A nanobody against a marsupial S100 protein

The binder covers a loop of this S100 protein and the helices beside it, a surface of hydrophobic side chains interspersed with charged ones.

Target: RFVKMTDLENAMEKLINIYHQYSVRVGDFDKLSLSEFSKLVKEQFPTWVKKPTDPASMKLFLDNLDENKDKVLDFGEYMKMLVPLAVASHKHIHEGDHDH

Starting nanobody: DVQLVESGGGLVNPGGSLRLSCAASGRASLARAMGWFRQAPGKEREFVVAIDRDGSTYDAVSLEGRFTISRDNAKNTVYLQINSLRPEDTAVYYCASFLLVFGPGLYVAETAAYWGQGTLVTVSS

Structure prediction before any mutation:
């Protein structure tokens, strides 16, 4: 028997897989270091996040997400970072359309 | 420790001009982009304009043309010049900073990192 995942289940699996692609590269697996987090944002959000991020701004961004102050992000904190981006994108779809 | 301080608000006649300032200190001075939101009575806070550290600007579509942002990186200060003021421009203007430079439409309250306390602009006849 084969059970086909829904589109939403597939989307969630993709989010999890992307997190793991970066969290197992260097250091503590299943956590994102500053460098792994920076690389994830740069590579996975090139349309939503413009221009290369500088280290100071990215460190501050990570520090604001790092609730337990261990200088790394867990999966929950990664998902918390995604929420404002998703909300902003959803609002953008409703405000205007620059689709050409 | 984190601080954005607005100034320059006040009462102004229709058709006049006003210049708002926002000085960043502490962690807010490390943020990549800075900008302005406004909130009129009974309305949601709306994005006005932002400026990157490199001088690139990102305007709200509905407000294009009357609002000009500039930046003095040495002072960690941004300025909002508002021209041809109208009664509907009456609002509390909030300085905000952003840790990333976003694409069009992604400058919203949820993507801002630090906020000032706001400065009131009143346009009366």
């Amino acid at each position: 028997r084969f059970v086909k995942m829904t589109d939403l289940e597939n989307a969630m699996e993709k989010l999890i897989n992307i997190y793991h692609q970066y969290s197992v590269r260097v250091g503590d697996f299943d956590k994102l270091s500053l460098s792994e987090f920076s690389k994830l944002v740069k590579e996975q959000f090139p349309t939503w996040v413009k221009k290369p991020t500088d280290p100071a701004s990215m460190k501050l961004f990570l520090d604001n997400l790092d609730e337990n102050k261990d200088k790394v992000l867990d999966f929950g904190e990664y998902m918390k970072m995604l929420v404002p981006l998703a909300v902003a994108s959803h609002k953008h779809i409703h405000e205007g359309d620059h689709d050409h | 420790d984190v601080q954005l301080v607005e100034s320059g608000g006040g009462l102004v006649n229709p058709g006049g001009s006003l210049r708002l300032s926002c000085a960043a200190s502490g962690r807010a001075s490390l943020a990549r982009a800075m900008g302005w939101f406004r909130q009129a009575p009974g309305k949601e806070r709306e994005f006005v304009v932002a400026i990157d550290r490199d001088g690139s600007t990102y305007d709200a579509v509905s407000l294009e043309g009357r609002f000009t942002i500039s930046r003095d990186n040495a002072k960690n200060t941004v300025y909002l010049q508002i021209n041809s003021l109208r009664p509907e421009d009456t609002a509390v203007y909030y300085c905000a900073s952003f840790l990333l430079v976003f694409g069009p439409g992604l400058y919203v309250a949820e993507t801002a990192a630090y906020w000032g306390q706001g400065t009131l602009v009143t346009v009366s006849s």

The nanobody's CDR3 lies across the target's Trp48, Val49, Phe61, Leu85 and Ala88, while CDR1 and CDR2 meet the target's Lys51, Asp54 and Ser57. Numbering is sequential along each chain, not an antibody scheme. All structures and binding effects here are computed and would take experiments to confirm.

Each variant makes two swaps in the current lead, initially the starting nanobody, so neither swap can take sole credit or blame.

Binder Gly103 makes a backbone hydrogen bond with target Trp48, and binder Leu106 rests against target Trp48, Ala88 and Ser89. Which binds more tightly, the G103L and L106M variant or the current lead?

Prediction: The variant, which becomes the lead. Leu103 keeps the backbone bond and adds contact with the target's Trp48, Lys50 and His92, while Met106 also reaches target Leu85. Burying more nonpolar surface probably helps.

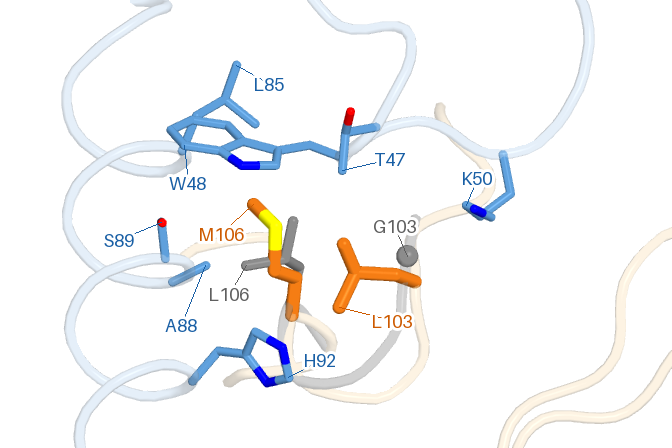
G103L and L106M near target Trp48, Lys50, Leu85 and His92, with old side chains gray, new ones orange and target residues blue. Only one of the repeated predictions is pictured each time, with dashes for its possible hydrogen bonds; only those that persist from model to model count as bonds in the text.

Binder Leu100 touches target Val49 and Phe61, and binder Tyr114 hydrogen-bonds to target Asn64. How would a binder carrying L100Y and Y114Q fare?

Prediction: Likely worse than the current lead. Tyr100 meets the target's Val41, Val49, Pro52 and Leu85 but leaves Phe61, and Gln114 finds no lasting partner. The larger ring may fit this hydrophobic patch awkwardly.

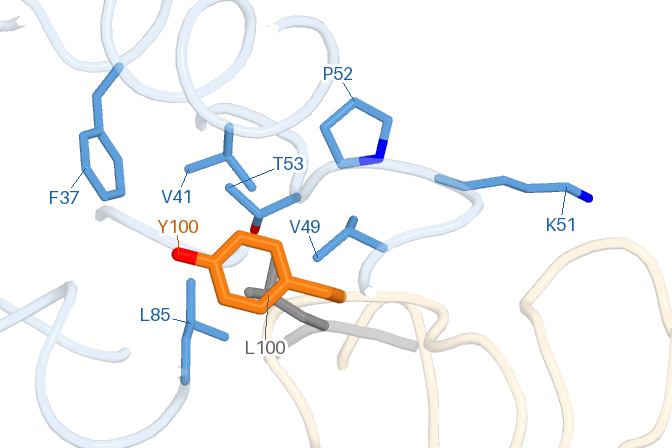
L100Y among target Val41, Val49, Pro52 and Leu85.

Binder Arg53 forms a salt bridge with target Asp54. Binder Val101 lies against target Lys50 and Lys51, bonding backbone to backbone with Lys50. Would R53N and V101Y loosen the grip?

Prediction: Yes, it would loosen. Tyr101 keeps valine's contacts, but neutral Asn53 drops the salt bridge, and binder Asp52 shifts from target Lys51 to Lys50. The lost charge pair is a plausible cause.

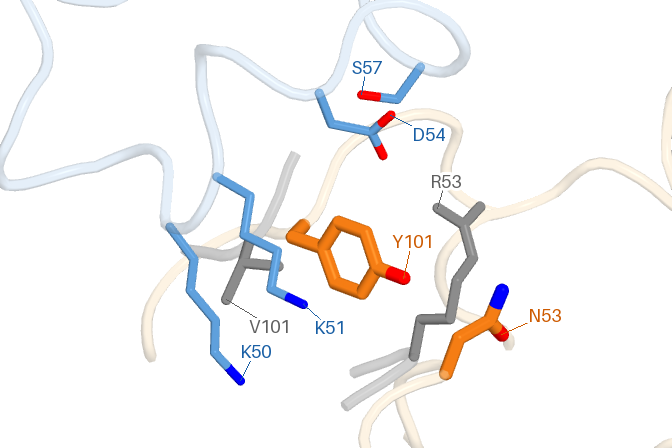
R53N and V101Y beside target Lys50, Lys51 and Asp54.

Binder Arg32 hydrogen-bonds with target Pro52 and Ser57 and sits near the like-charged target Lys51. Binder Leu99 touches target Leu60 and Phe61. What happens to affinity with R32P and L99H?

Prediction: Affinity rises, and this variant becomes the lead. Pro32 settles against target Ser57, and His99 keeps both of leucine's partners. Removing a positive charge near target Lys51 may help, and proline may stiffen CDR1.

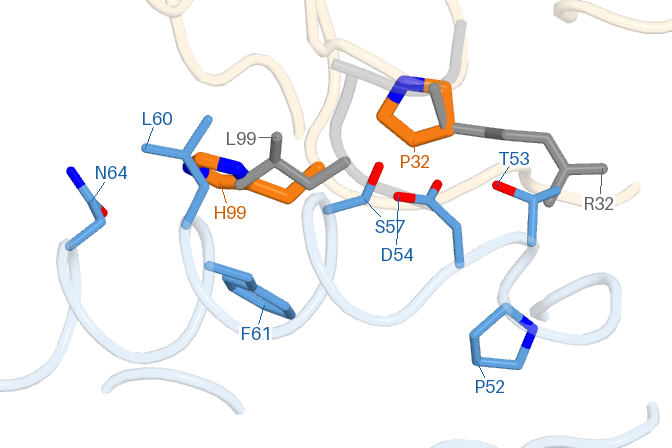
R32P and L99H with target Pro52, Ser57, Leu60 and Phe61.

Binder His99 touches target Leu60 and Phe61, and binder Leu103 now lies along the target loop from Thr47 to Lys50. Are the reversions H99L and L103G likely to strengthen binding?

Prediction: No, they probably weaken it. Leu99 keeps its neighbours and adds target Asn64, but Gly103 retains only the backbone bond to target Trp48. Lost packing along the loop is the likelier explanation.

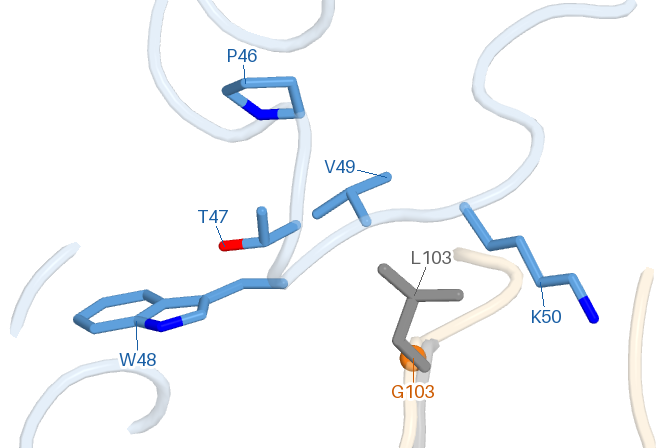
L103G beside target Thr47, Trp48, Val49 and Lys50.

Next to binder His99 and its contacts with target Leu60 and Phe61, binder Leu100 nestles among target Val41, Val49 and Phe61. Do H99W and L100I strengthen or weaken binding?

Prediction: They weaken it greatly. Trp99 moves to the target's Phe37, Met58 and Met81, while Ile100 holds only Val49. Both leave target Phe61, suggesting that shape matters here as well as hydrophobicity.

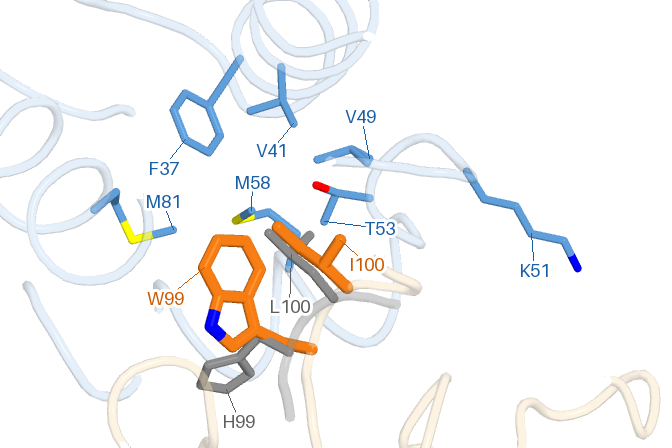
H99W and L100I with target Phe37, Val49, Met58 and Met81.

Binder Leu30 makes a backbone hydrogen bond to target Ser57, and binder Gly105 grazes target Ala88 and His92. Which binds more tightly, the L30N and G105N variant or the current lead?

Prediction: Neither; they look equivalent, so the lead stays. Asn105 touches and hydrogen-bonds to target His92, while Asn30 has no stable contact. The gain and loss may cancel, or both may be minor.

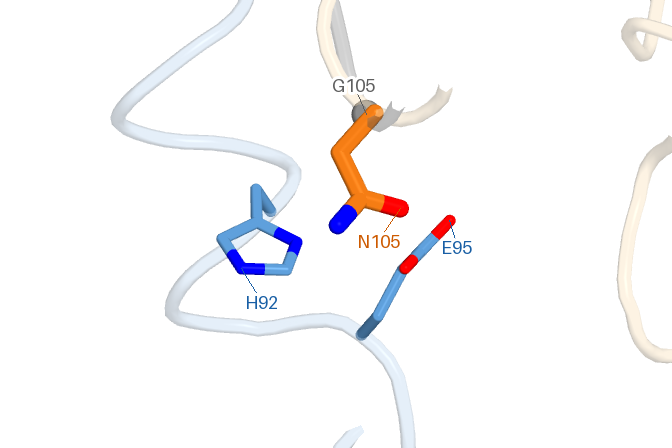
G105N near target His92 and Glu95.

Binder Leu30 bonds to target Ser57, while binder Tyr114 now only brushes target Leu60 and Asn64. How would a binder carrying L30G and Y114F fare?

Prediction: Likely on par with the current lead. Gly30 skims target Ser57, and Phe114 touches as lightly as tyrosine. Neither the leucine side chain nor the tyrosine hydroxyl seems to contribute much.

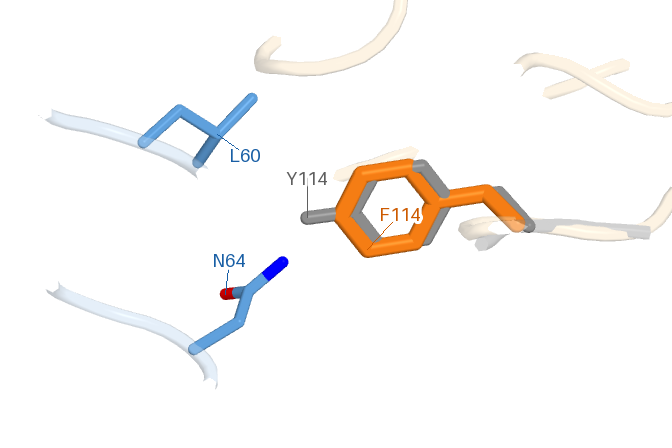
Y114F next to target Leu60 and Asn64.

Binder Met106 covers target Trp48, Leu85, Ala88 and Ser89, and binder Val108 touches target Ala88 and Lys91. Would M106E and V108Y loosen the grip?

Prediction: Yes, severely. Glu106 leaves its patch to hydrogen-bond with target His92, while Tyr108 keeps valine's partners and bonds to target Glu95. The new polar contacts probably cannot repay the lost hydrophobic cover on target Trp48.

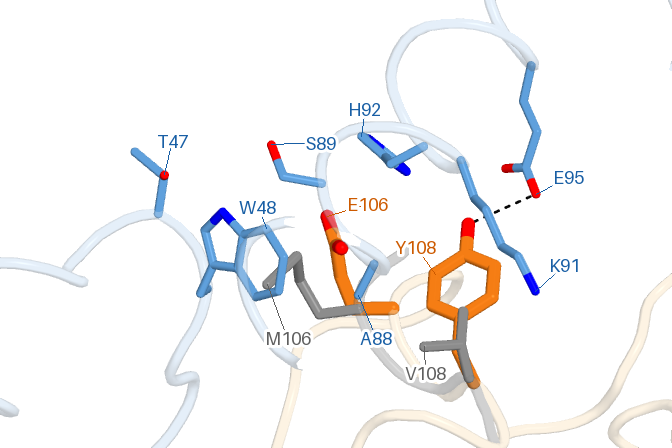
M106E and V108Y with target Trp48, Ala88, Lys91, His92 and Glu95.

Binder Leu100 sits among target Val41, Val49 and Phe61, and binder Thr111 rests on target Pro84. What happens to affinity with L100Q and T111R?

Prediction: Affinity falls sharply. No reliable bound arrangement emerges, so new contacts are unknown. Both swaps bring polar or charged groups to nonpolar partners, which is likely costly.

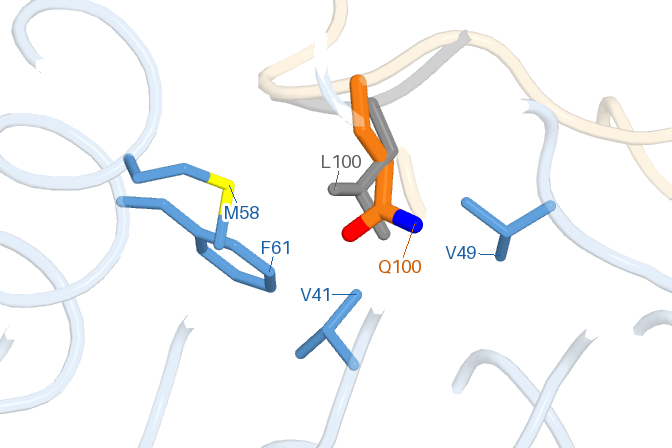
L100Q, overlaid on the current lead's pose, with target Val41, Val49, Met58 and Phe61.

Binder Pro32 touches target Ser57, and binder Val108 touches target Ala88 and Lys91. Are P32K and V108T likely to strengthen binding?

Prediction: No, they probably weaken it greatly, and the binder's placement becomes uncertain. Lysine may restore repulsion with target Lys51, and threonine puts a hydroxyl where valine offers a methyl group, but there are no dependable contacts to check either idea.

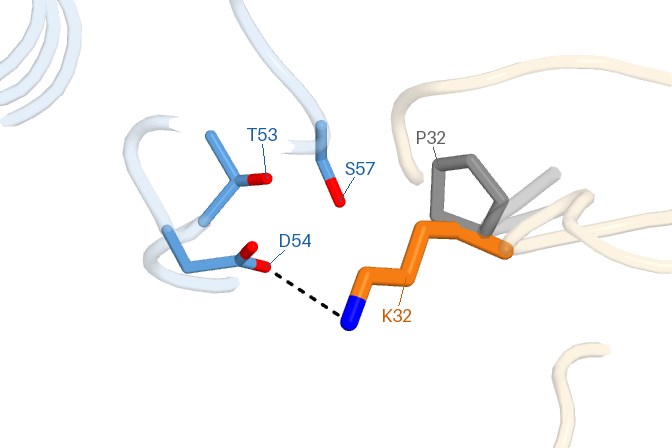
P32K near target Thr53, Asp54 and Ser57.

Binder Leu30 bonds through its backbone to target Ser57, and binder Tyr58 hydrogen-bonds to target Lys50. Do L30N and Y58R strengthen or weaken binding?

Prediction: Neither; binding stays about the same, and the lead is kept. Asn30 just grazes target Ser57, and Arg58 brings a like charge near target Lys50. The contacts do not explain why this costs so little.

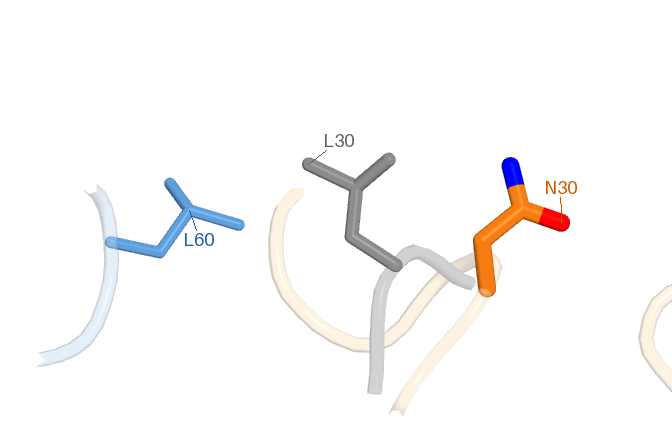
L30N near target Leu60.

Binder Leu100 contacts target Val41, Val49 and Phe61, while binder Met106 covers target Trp48, Leu85, Ala88 and Ser89. Which binds more tightly, the L100S and M106L variant or the current lead?

Prediction: The current lead, by far. The variant has no trustworthy docked structure. Leucine occupies position 106 in the starting nanobody, so suspicion falls more on Ser100, which is small and polar for such a hydrophobic site.

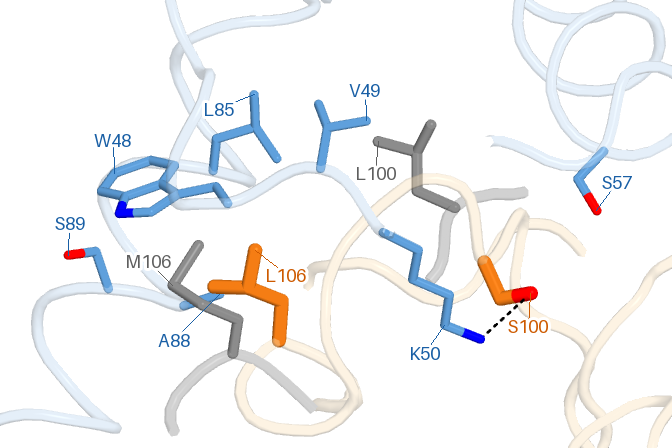
L100S and M106L with target Trp48, Val49, Leu85 and Ala88.

Binder His99 touches target Leu60 and Phe61, and binder Val101 lies against target Lys50, bonded to its backbone. How would a binder carrying H99Y and V101W fare?

Prediction: Likely worse than the current lead. Tyr99 keeps only target Phe61, and Trp101 retains the backbone bond but shifts onto target Lys51 and Thr53. Binder Leu100 loses target Val41 and Val49, perhaps displaced by the bulky rings on either side.

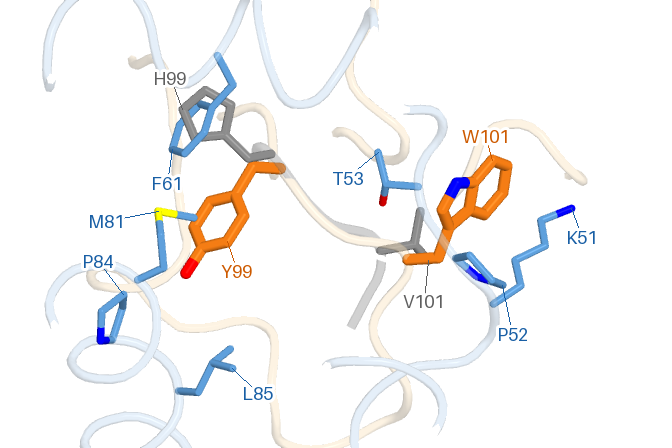
H99Y and V101W with target Lys51, Thr53 and Phe61.

Binder Gly105 hardly reaches target Ala88 and His92, and binder Met106 covers target Trp48, Leu85, Ala88 and Ser89. Would G105Y and M106L loosen the grip?

Prediction: No, it would tighten, and this variant becomes the lead. Tyr105 lies against target His92, and Leu106 holds target Trp48 and Ala88. Elsewhere, binder Arg27 gains a salt bridge to target Asp63, and binder His99 reaches target Asn64. The new ring contact plausibly helps, though these shifts may too.

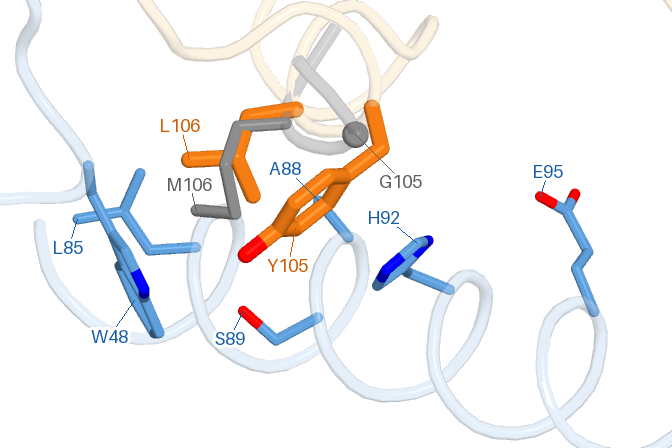
G105Y and M106L with target Trp48, Ala88 and His92.

Binder His99 now touches target Leu60, Phe61 and Asn64, hydrogen-bonding to the last, and binder Val108 rests on target Ala88. What happens to affinity with H99W and V108Q?

Prediction: Affinity falls steeply, and no convincing complex forms. Tryptophan may be too large for position 99, in keeping with the earlier large rings there, and glutamine may suit target Ala88 poorly.

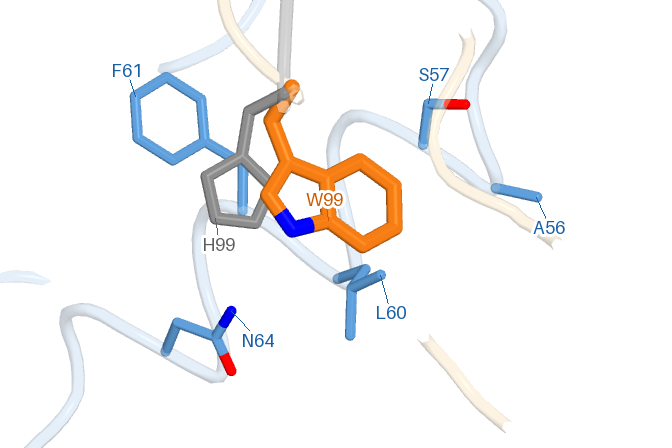
H99W, overlaid on the current lead's pose, with target Leu60, Phe61 and Asn64.

Binder Val101 touches target Lys51 and bonds to the backbone of target Lys50, while binder Tyr105 leans on target His92. Are V101D and Y105G likely to strengthen binding?

Prediction: No, they probably weaken it greatly. Asp101 keeps the backbone bond and touches target Lys50, but Gly105 gives up most contact with target His92. The binder's Asp52 and Asp54 lose their salt bridges to target Lys51, so the extra acid may upset the existing charge pairs.

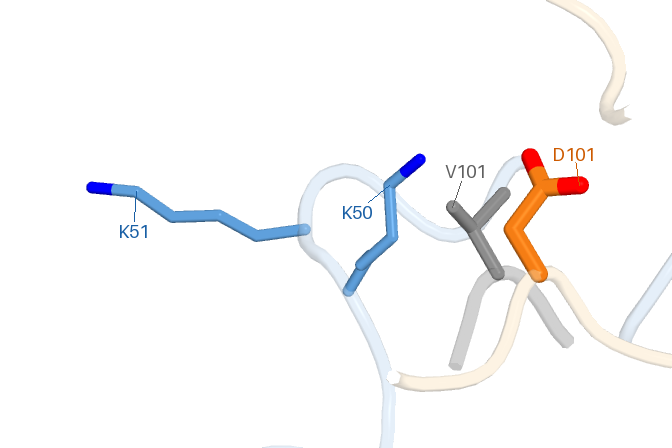
V101D beside target Lys50 and Lys51.

The best design overall carries R32P, L99H, G103L and G105Y, with position 106 back at leucine. It is predicted to bind far better than the start, with a confidently modelled interface.

Final nanobody: DVQLVESGGGLVNPGGSLRLSCAASGRASLAPAMGWFRQAPGKEREFVVAIDRDGSTYDAVSLEGRFTISRDNAKNTVYLQINSLRPEDTAVYYCASFHLVFLPYLYVAETAAYWGQGTLVTVSS

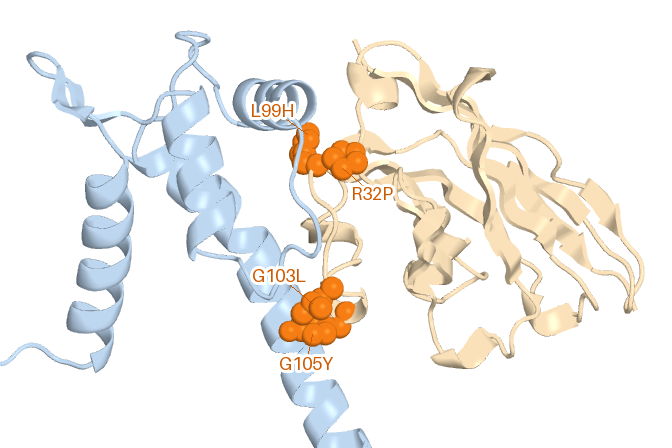
The final complex, with the target pale blue, the binder pale orange and side chains that differ from the start as orange spheres.

For this target, the predictions favor a closely fitted, largely hydrophobic CDR3. That means leucine at binder position 100 against target Val41, Val49 and Phe61, leucine at 103 along the target's Trp48 loop, and leucine or methionine at 106 over target Trp48 and Ala88. They also favor histidine at 99 by target Leu60, Phe61 and Asn64, tyrosine at 105 against target His92, and compact valines at 101 and 108. Backbone bonds from binder positions 101 and 103 to target Lys50 and Trp48 run through the design.

Outside CDR3, the predictions favor proline at 32 and keeping the salt bridges from binder Asp52 and Asp54 to target Lys51, and from binder Arg53 to target Asp54. Binder positions 30 and 58 look tolerant, and 114 accepts phenylalanine. Though every swap comes paired with another, the predictions argue against large rings at 99 to 101, polar or β-branched residues at 100, acids at 101 or 106, polar replacements at 108, and positive charges at 32 or 111.